Fitting a nanobody to a helical face of an Hpt domain

The target, an Hpt domain-containing protein from Ruthenibacterium, presents a mostly helical site where aromatic and aliphatic side chains lie among polar and charged ones. A binder has to cover the greasy surface without leaving its polar neighbors short of partners. Every structure and outcome here is computed, from predicted complexes judged at their interface, and none is measured.

Target sequence: MNEPEFFSQLKAVDIDIDTALERFMGNQGLYVRFLLQLPEMLDFEAMRQSLEAQDQEAFYHQIHTLKGTAANLGVSAVSDCAHAILAELRTGGFRNMKKLQELLKEIETESERVVDTIHYCKGA

Starting nanobody: QVQLVESGGGLVQAGGSLRLSCAASGRTSLVNVVGWFRQAPGKEREFVAAIHRSRDMSYYADSVKGRFTISRDNAKNTVYLQMNSLKPEDTAVYYCAASDLLLIALLPEDYDYWGQGTQVTVSS

Here is the predicted structure of the unmutated complex.
């Protein structure tokens, strides 16, 4: 798949390519190289286990790392949800488990859309 | 939580070499990426090179590519910057920085922990 087609597919899953390229100093090749590695780095089972155990140190760190990585790659839907989880943890801890679980499920859903798109583009 | 200490700076003639070291201590499990930045008088802090602690992943600014080599010794929690063929334009304070991001970042704002800096001066 050529780069214009690839970027078109990424925009269809709401990736903010312009912001991401600014963070990569306009280096499209570097951005694509790192974005293609994203699927290998996502461990939602580990995040869900930390949430269900109410392990604040582990869960906060996992979500903080995900937020920053997603923001750098322009995956705004994931980064925004991760930000919302961090805000909830700071103000209420695990008191609203339903909200935390819903936000994590949304992150998972949005991440899967991006991962599927990346895999489609690699196979095409 | 994470402390970074640079060493190895100094005065060297153009064409010479220096090796900088960045030793990490504290909660080093929070460190996924170590980067080197530099700041010349009157200029903004700029990216030099970065390396991932566990993946075979490194990146260099164009201005240093081919002359500088970043490497790691995970047993010592230390990252090295070998600087060869030094030029007067390389004169700056060099800073080590660390991030929990899963991928290399190019902007200072993406690094949470910073060393004190070490002066490198290259005379003509």

Numbering runs sequentially along each chain, without an antibody scheme. Each mutant is compared with the parent sequence, the best design so far, and its mutations are kept only if it improves on that parent.

Does the nanobody mutation L106R strengthen or weaken the complex? It is predicted to weaken it greatly. In CDR3, L106 rests against target F24, whereas the arginine mutant has no reliable binding mode. A charged group probably suits this aromatic surface poorly, especially with target R23 nearby.

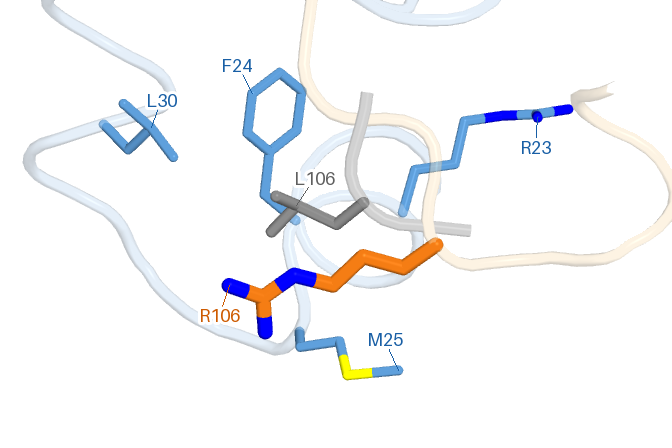
L106R near target R23, F24 and M25, with the old side chain gray, the new one orange and target residues blue. Each close-up shows one of several predicted models, with close polar atoms joined by dashes; a bond that most other predictions lack is treated as absent in the text.

Is Y59H a stronger binder, a weaker binder, or unchanged? It is essentially unchanged in the prediction. This CDR2 tyrosine hydrogen-bonds to target N27 and leans on target L30. Histidine keeps only the packing, which suggests that the hydrogen bond is dispensable.

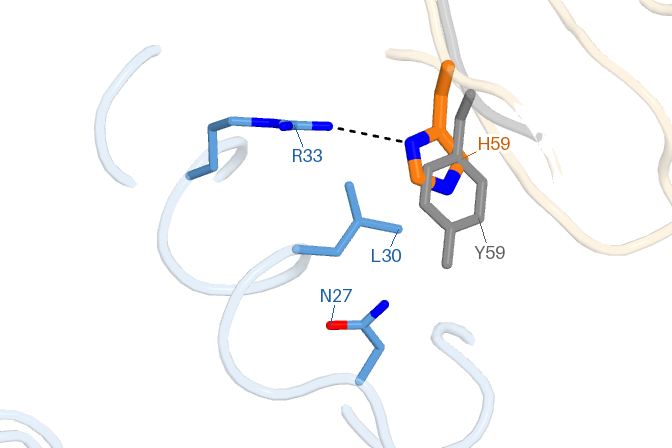
Y59H beside target N27, L30 and R33.

Which way do R27S and I104T together shift affinity? Predicted affinity drops. In CDR1, serine gives up the salt bridge to target E57. In CDR3, threonine still touches target F34, adds F24 and makes a backbone hydrogen bond to N72. Elsewhere, the nanobody gains packing on target Q37 and F34 but loses its bond to N27 and some packing on T65 and L73. Either mutation could be responsible.

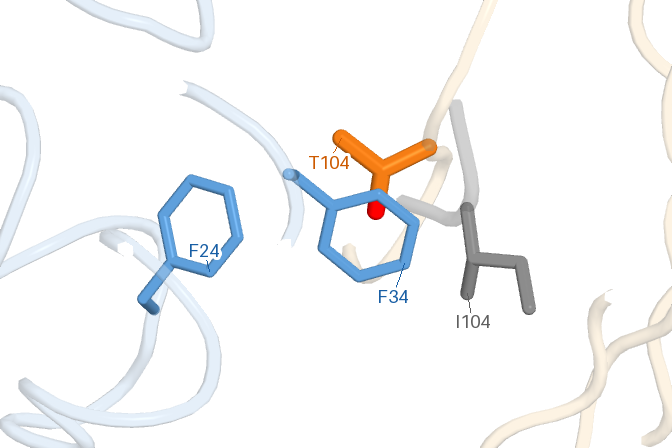
I104T beside target F24 and F34.

Is combining R55E, L102R, L103I and I104D a good or bad idea for binding? Predicted binding falls sharply. In the parent, R55 of CDR2 lies against target M41, while CDR3 residues 102 to 104 cover M41, F34, T65, T69 and L73. The mutant cannot be placed with confidence. Putting charges on this largely nonpolar patch is a plausible cause, though no mutation is isolated.

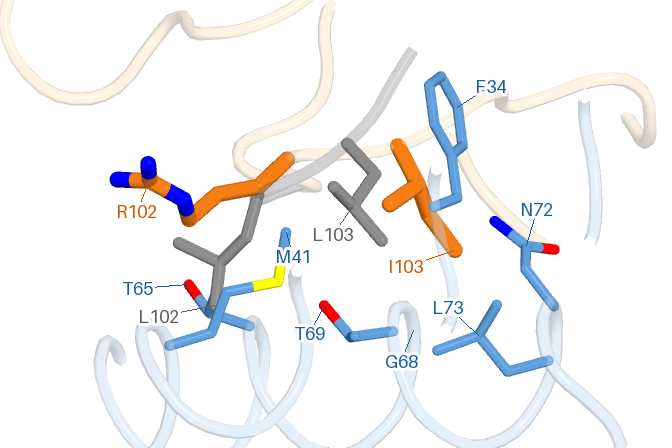
L103I and L102R among target F34, M41, T65, T69 and L73.

Does the mutant with D100Y, L103F, D110Y and D112I bind less well than the parent? Yes, far less well in the model, with no dependable pose. All are in CDR3. D100 hydrogen-bonds to target H64 and T65, D110 pairs with R23, and D112 grazes H64. Removing these carboxylates may cost polar partners, and phenylalanine may crowd the space L103 fills beside target F34.

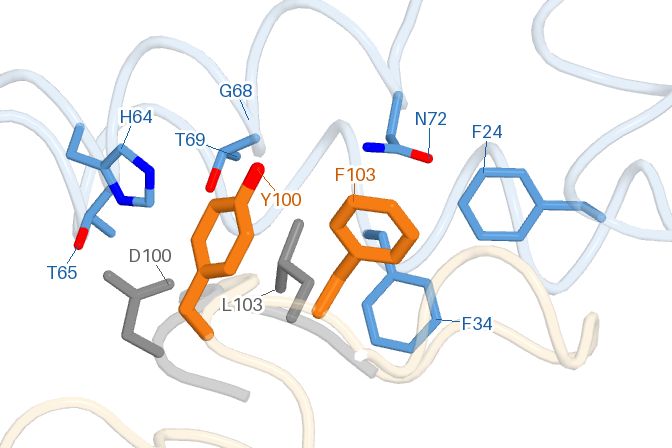
L103F and D100Y near target F34, H64, T65 and T69.

Does L30H strengthen or weaken the complex? It is predicted to do neither. The nanobody's L30, in CDR1, sits against target H61, and histidine does the same, so this contact seems to tolerate a more polar side chain.

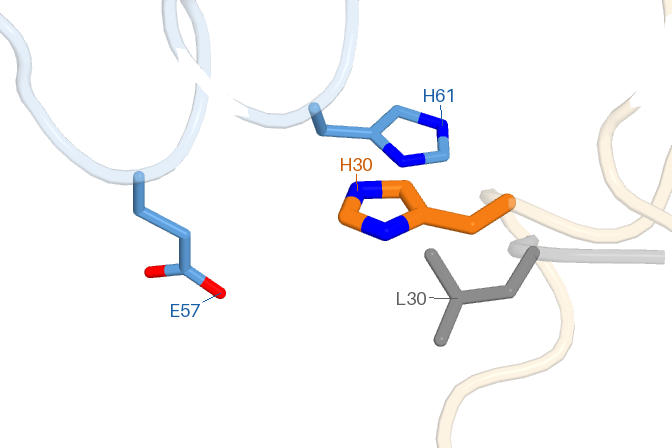
L30H near target E57 and H61.

Is the L102I and D110Y mutant stronger, weaker, or unchanged? It is a much weaker predicted binder, without a trustworthy pose. Isoleucine moves the branch point of a side chain that fits against target M41, T65 and T69. Tyrosine removes the carboxylate that engages target R23 and N72. Either CDR3 change might suffice.

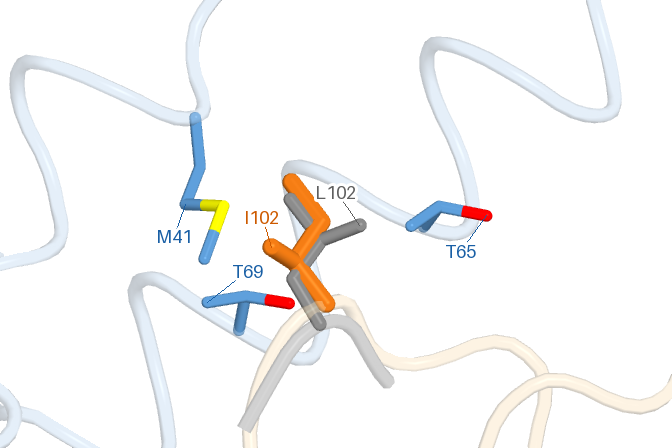
L102I beside target M41, T65 and T69.

In which direction does E109D move affinity? Computed affinity stays about level. The shorter CDR3 side chain loses its salt bridge to target R23, perhaps at little cost because the nanobody's D110 also pairs with that arginine.

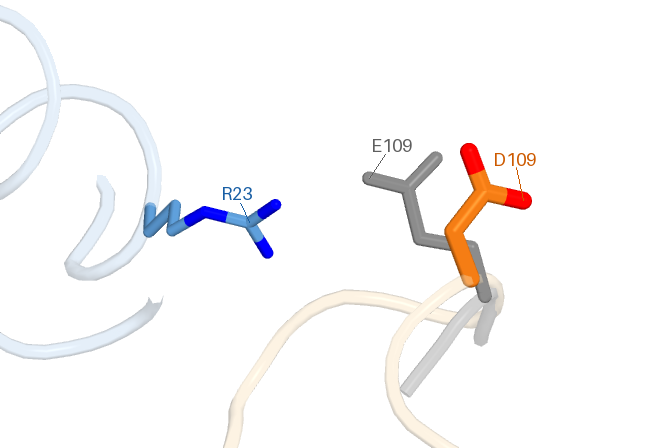
E109D near target R23.

Do Y59R, D100Q, L101A and L102G together help or hurt binding? They hurt predicted binding badly, and the pose becomes uncertain. Besides replacing the CDR2 tyrosine, they neutralize D100 and strip away the CDR3 leucine side chains that meet target G68, M41, T65 and T69. Lost packing and a floppier loop are plausible causes, but the effects cannot be separated.

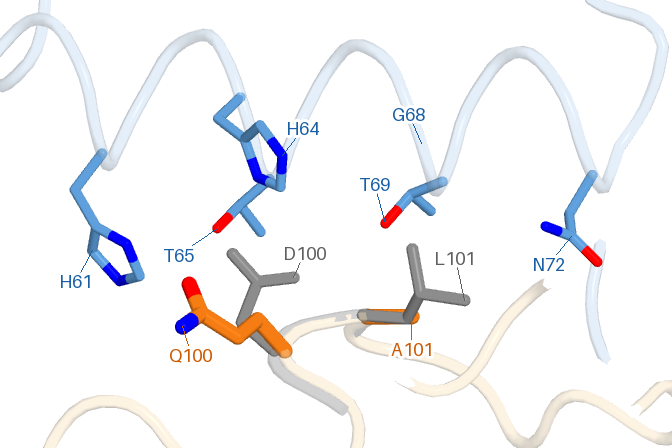
D100Q and L101A, overlaid on the parent's pose, near target H61, H64, T65 and G68.

Does I104Y bind less well than the parent? Yes, it is predicted to bind much less well. The CDR3 isoleucine nestles against target F34, while the tyrosine mutant finds no convincing placement. A long ring with a polar tip may not fit here.

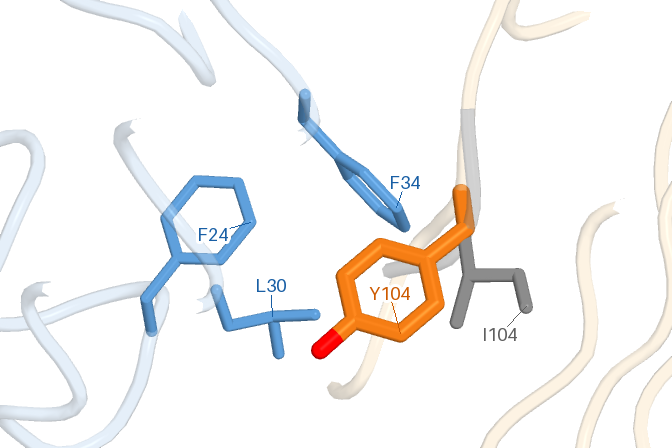
I104Y among target F24, L30 and F34.

Does R27A strengthen or weaken the complex? Neither, according to the prediction. CDR1 loses its salt bridge to target E57, and the nanobody's L102 stops packing against target T69. The bridge appears expendable, which casts suspicion on I104T in the earlier pair, although serine was never tested alone.

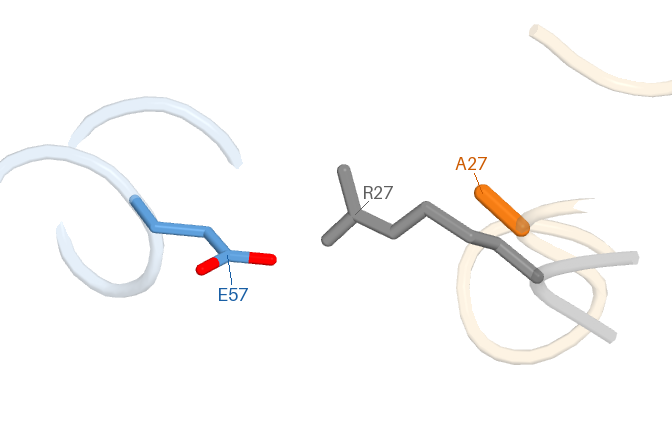
R27A near target E57.

Is L102V stronger, weaker, or unchanged? It is far weaker in the model, with no credible pose. Leucine here packs against target M41, T65 and T69 and makes a backbone hydrogen bond to T69. Valine is also hydrophobic, but shorter and branched closer to the backbone, so the requirement seems to be one of shape.

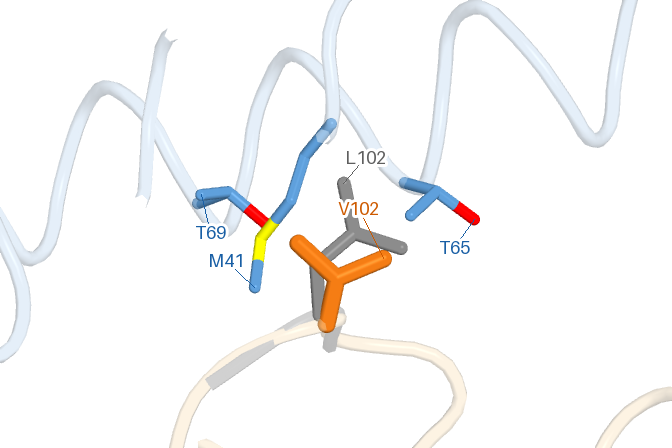
L102V beside target M41, T65 and T69.

Which way do L103V and L107R together shift affinity? Predicted affinity rises, and this mutant becomes the parent. In CDR3, valine keeps leucine's contacts with target F34, M41 and L73 but lets go of T69. R107 lies against target R23 as leucine did, now bringing like charges together. These contacts do not explain the gain, and neither mutation can be credited alone.

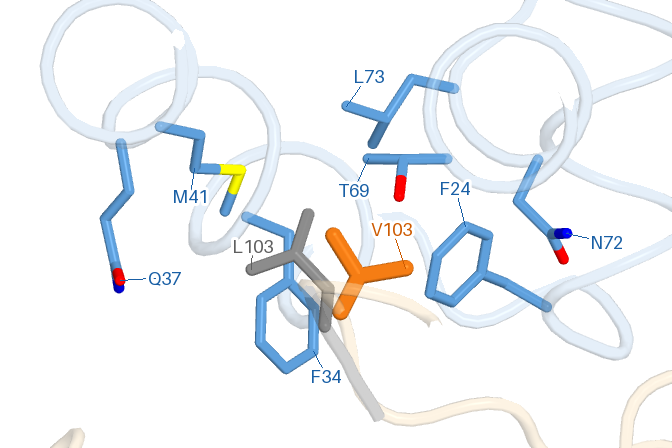
L103V among target F34, M41, T69 and L73.

Is combining L30Y, D100E, V103L and R107P good or bad for binding? Very bad in the prediction, which yields no reliable complex. Tyrosine adds bulk to CDR1 beside target H61. In CDR3, glutamate lengthens the side chain bonded to target H64 and T65, and proline constrains the backbone near R23. Any of these could matter, while leucine at 103 was already tolerated in the starting design.

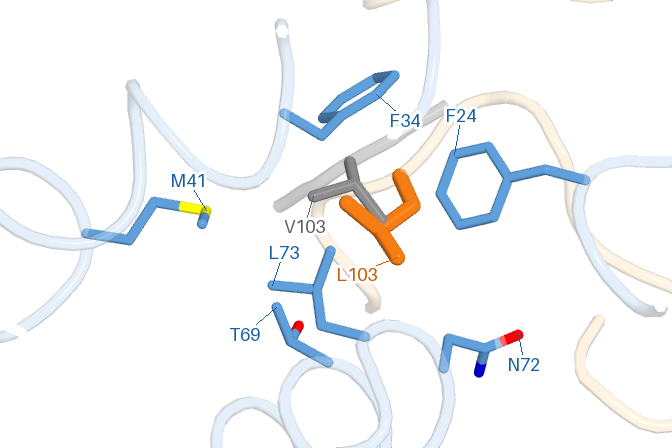
V103L among target F24, F34, M41 and L73.

Does M57F bind less well than the parent? No, it is predicted to bind better, and it becomes the parent. The CDR2 methionine touches only target F34, whereas phenylalanine also reaches target L30 and R33. The broad, rigid ring probably covers this surface more fully. The nanobody's D100 also gains a hydrogen bond to the backbone of target T65.

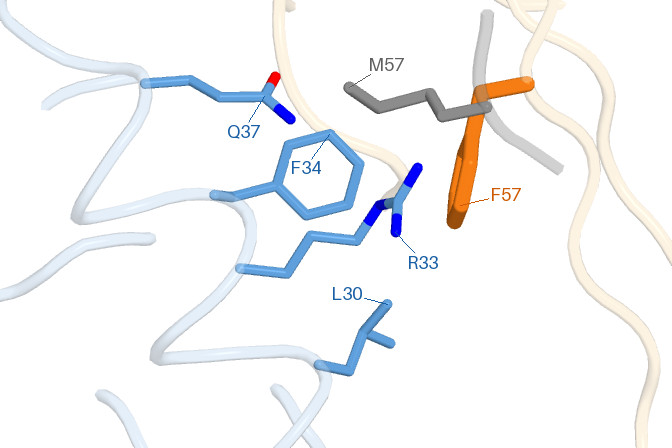
M57F beside target L30, R33 and F34.

Does L30I strengthen or weaken the complex? Modelled binding holds steady, so the parent stays. Isoleucine meets target H61 just as leucine does, again suggesting that this CDR1 position is permissive.

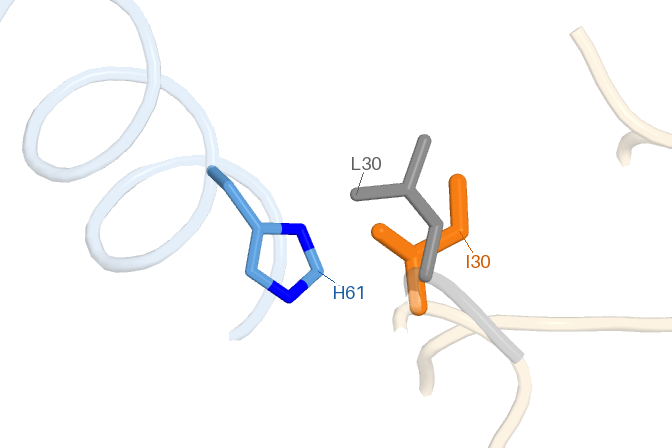
L30I beside target H61.

Is the mutant with L30I, S99T, L101I and E109D stronger, weaker, or unchanged? It is a stronger predicted binder and replaces the parent. I30 keeps the contact with target H61, and I101 the one with G68, while positions 99 and 109 have no lasting contact before or after. L30I and E109D were each neutral alone, which points tentatively to S99T or L101I, perhaps through the shape of CDR3. The contacts themselves offer no explanation.

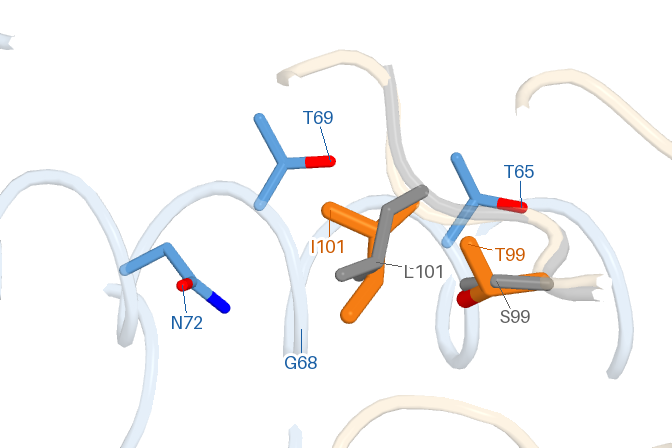
L101I and S99T near target T65, G68, T69 and N72.

The best design overall carries L30I, M57F, S99T, L101I, L103V, L107R and E109D. It is predicted to bind far better than the starting nanobody, with a confidently modelled interface.

Final sequence: QVQLVESGGGLVQAGGSLRLSCAASGRTSIVNVVGWFRQAPGKEREFVAAIHRSRDFSYYADSVKGRFTISRDNAKNTVYLQMNSLKPEDTAVYYCAATDILVIALRPDDYDYWGQGTQVTVSS

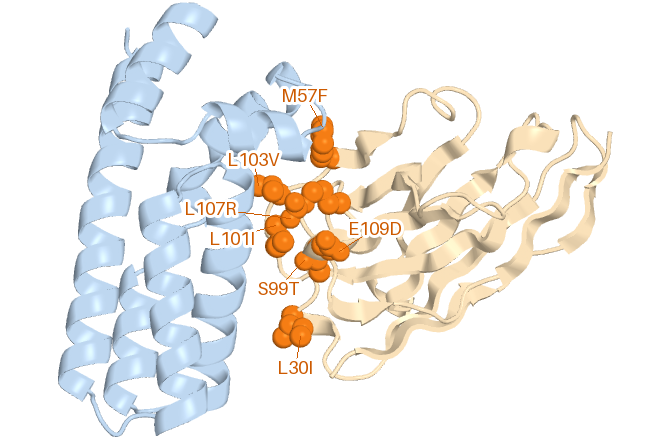
The final complex, with the target pale blue, the nanobody pale orange and side chains that differ from the start shown as orange spheres.

For this target, the predictions favor a closely fitted aliphatic CDR3: leucine at 102 against target M41, T65 and T69, isoleucine at 104 against F34, and leucine at 106 against F24. The best design adds isoleucine at 101 and valine at 103, though neither was tested alone. In CDR2, phenylalanine is favored at 57, across target L30, R33 and F34. Aspartates at 100, facing target H64 and T65, and at 110, facing R23, seem worth keeping, although they were only changed alongside other residues.

Nanobody positions 27, 30, 59 and 109 tolerate the single substitutions tried, even when a salt bridge or hydrogen bond disappears. The predictions argue against shortening or rebranching the side chain at 102, placing a large aromatic at 104, or bringing charge onto the target's phenylalanine patch.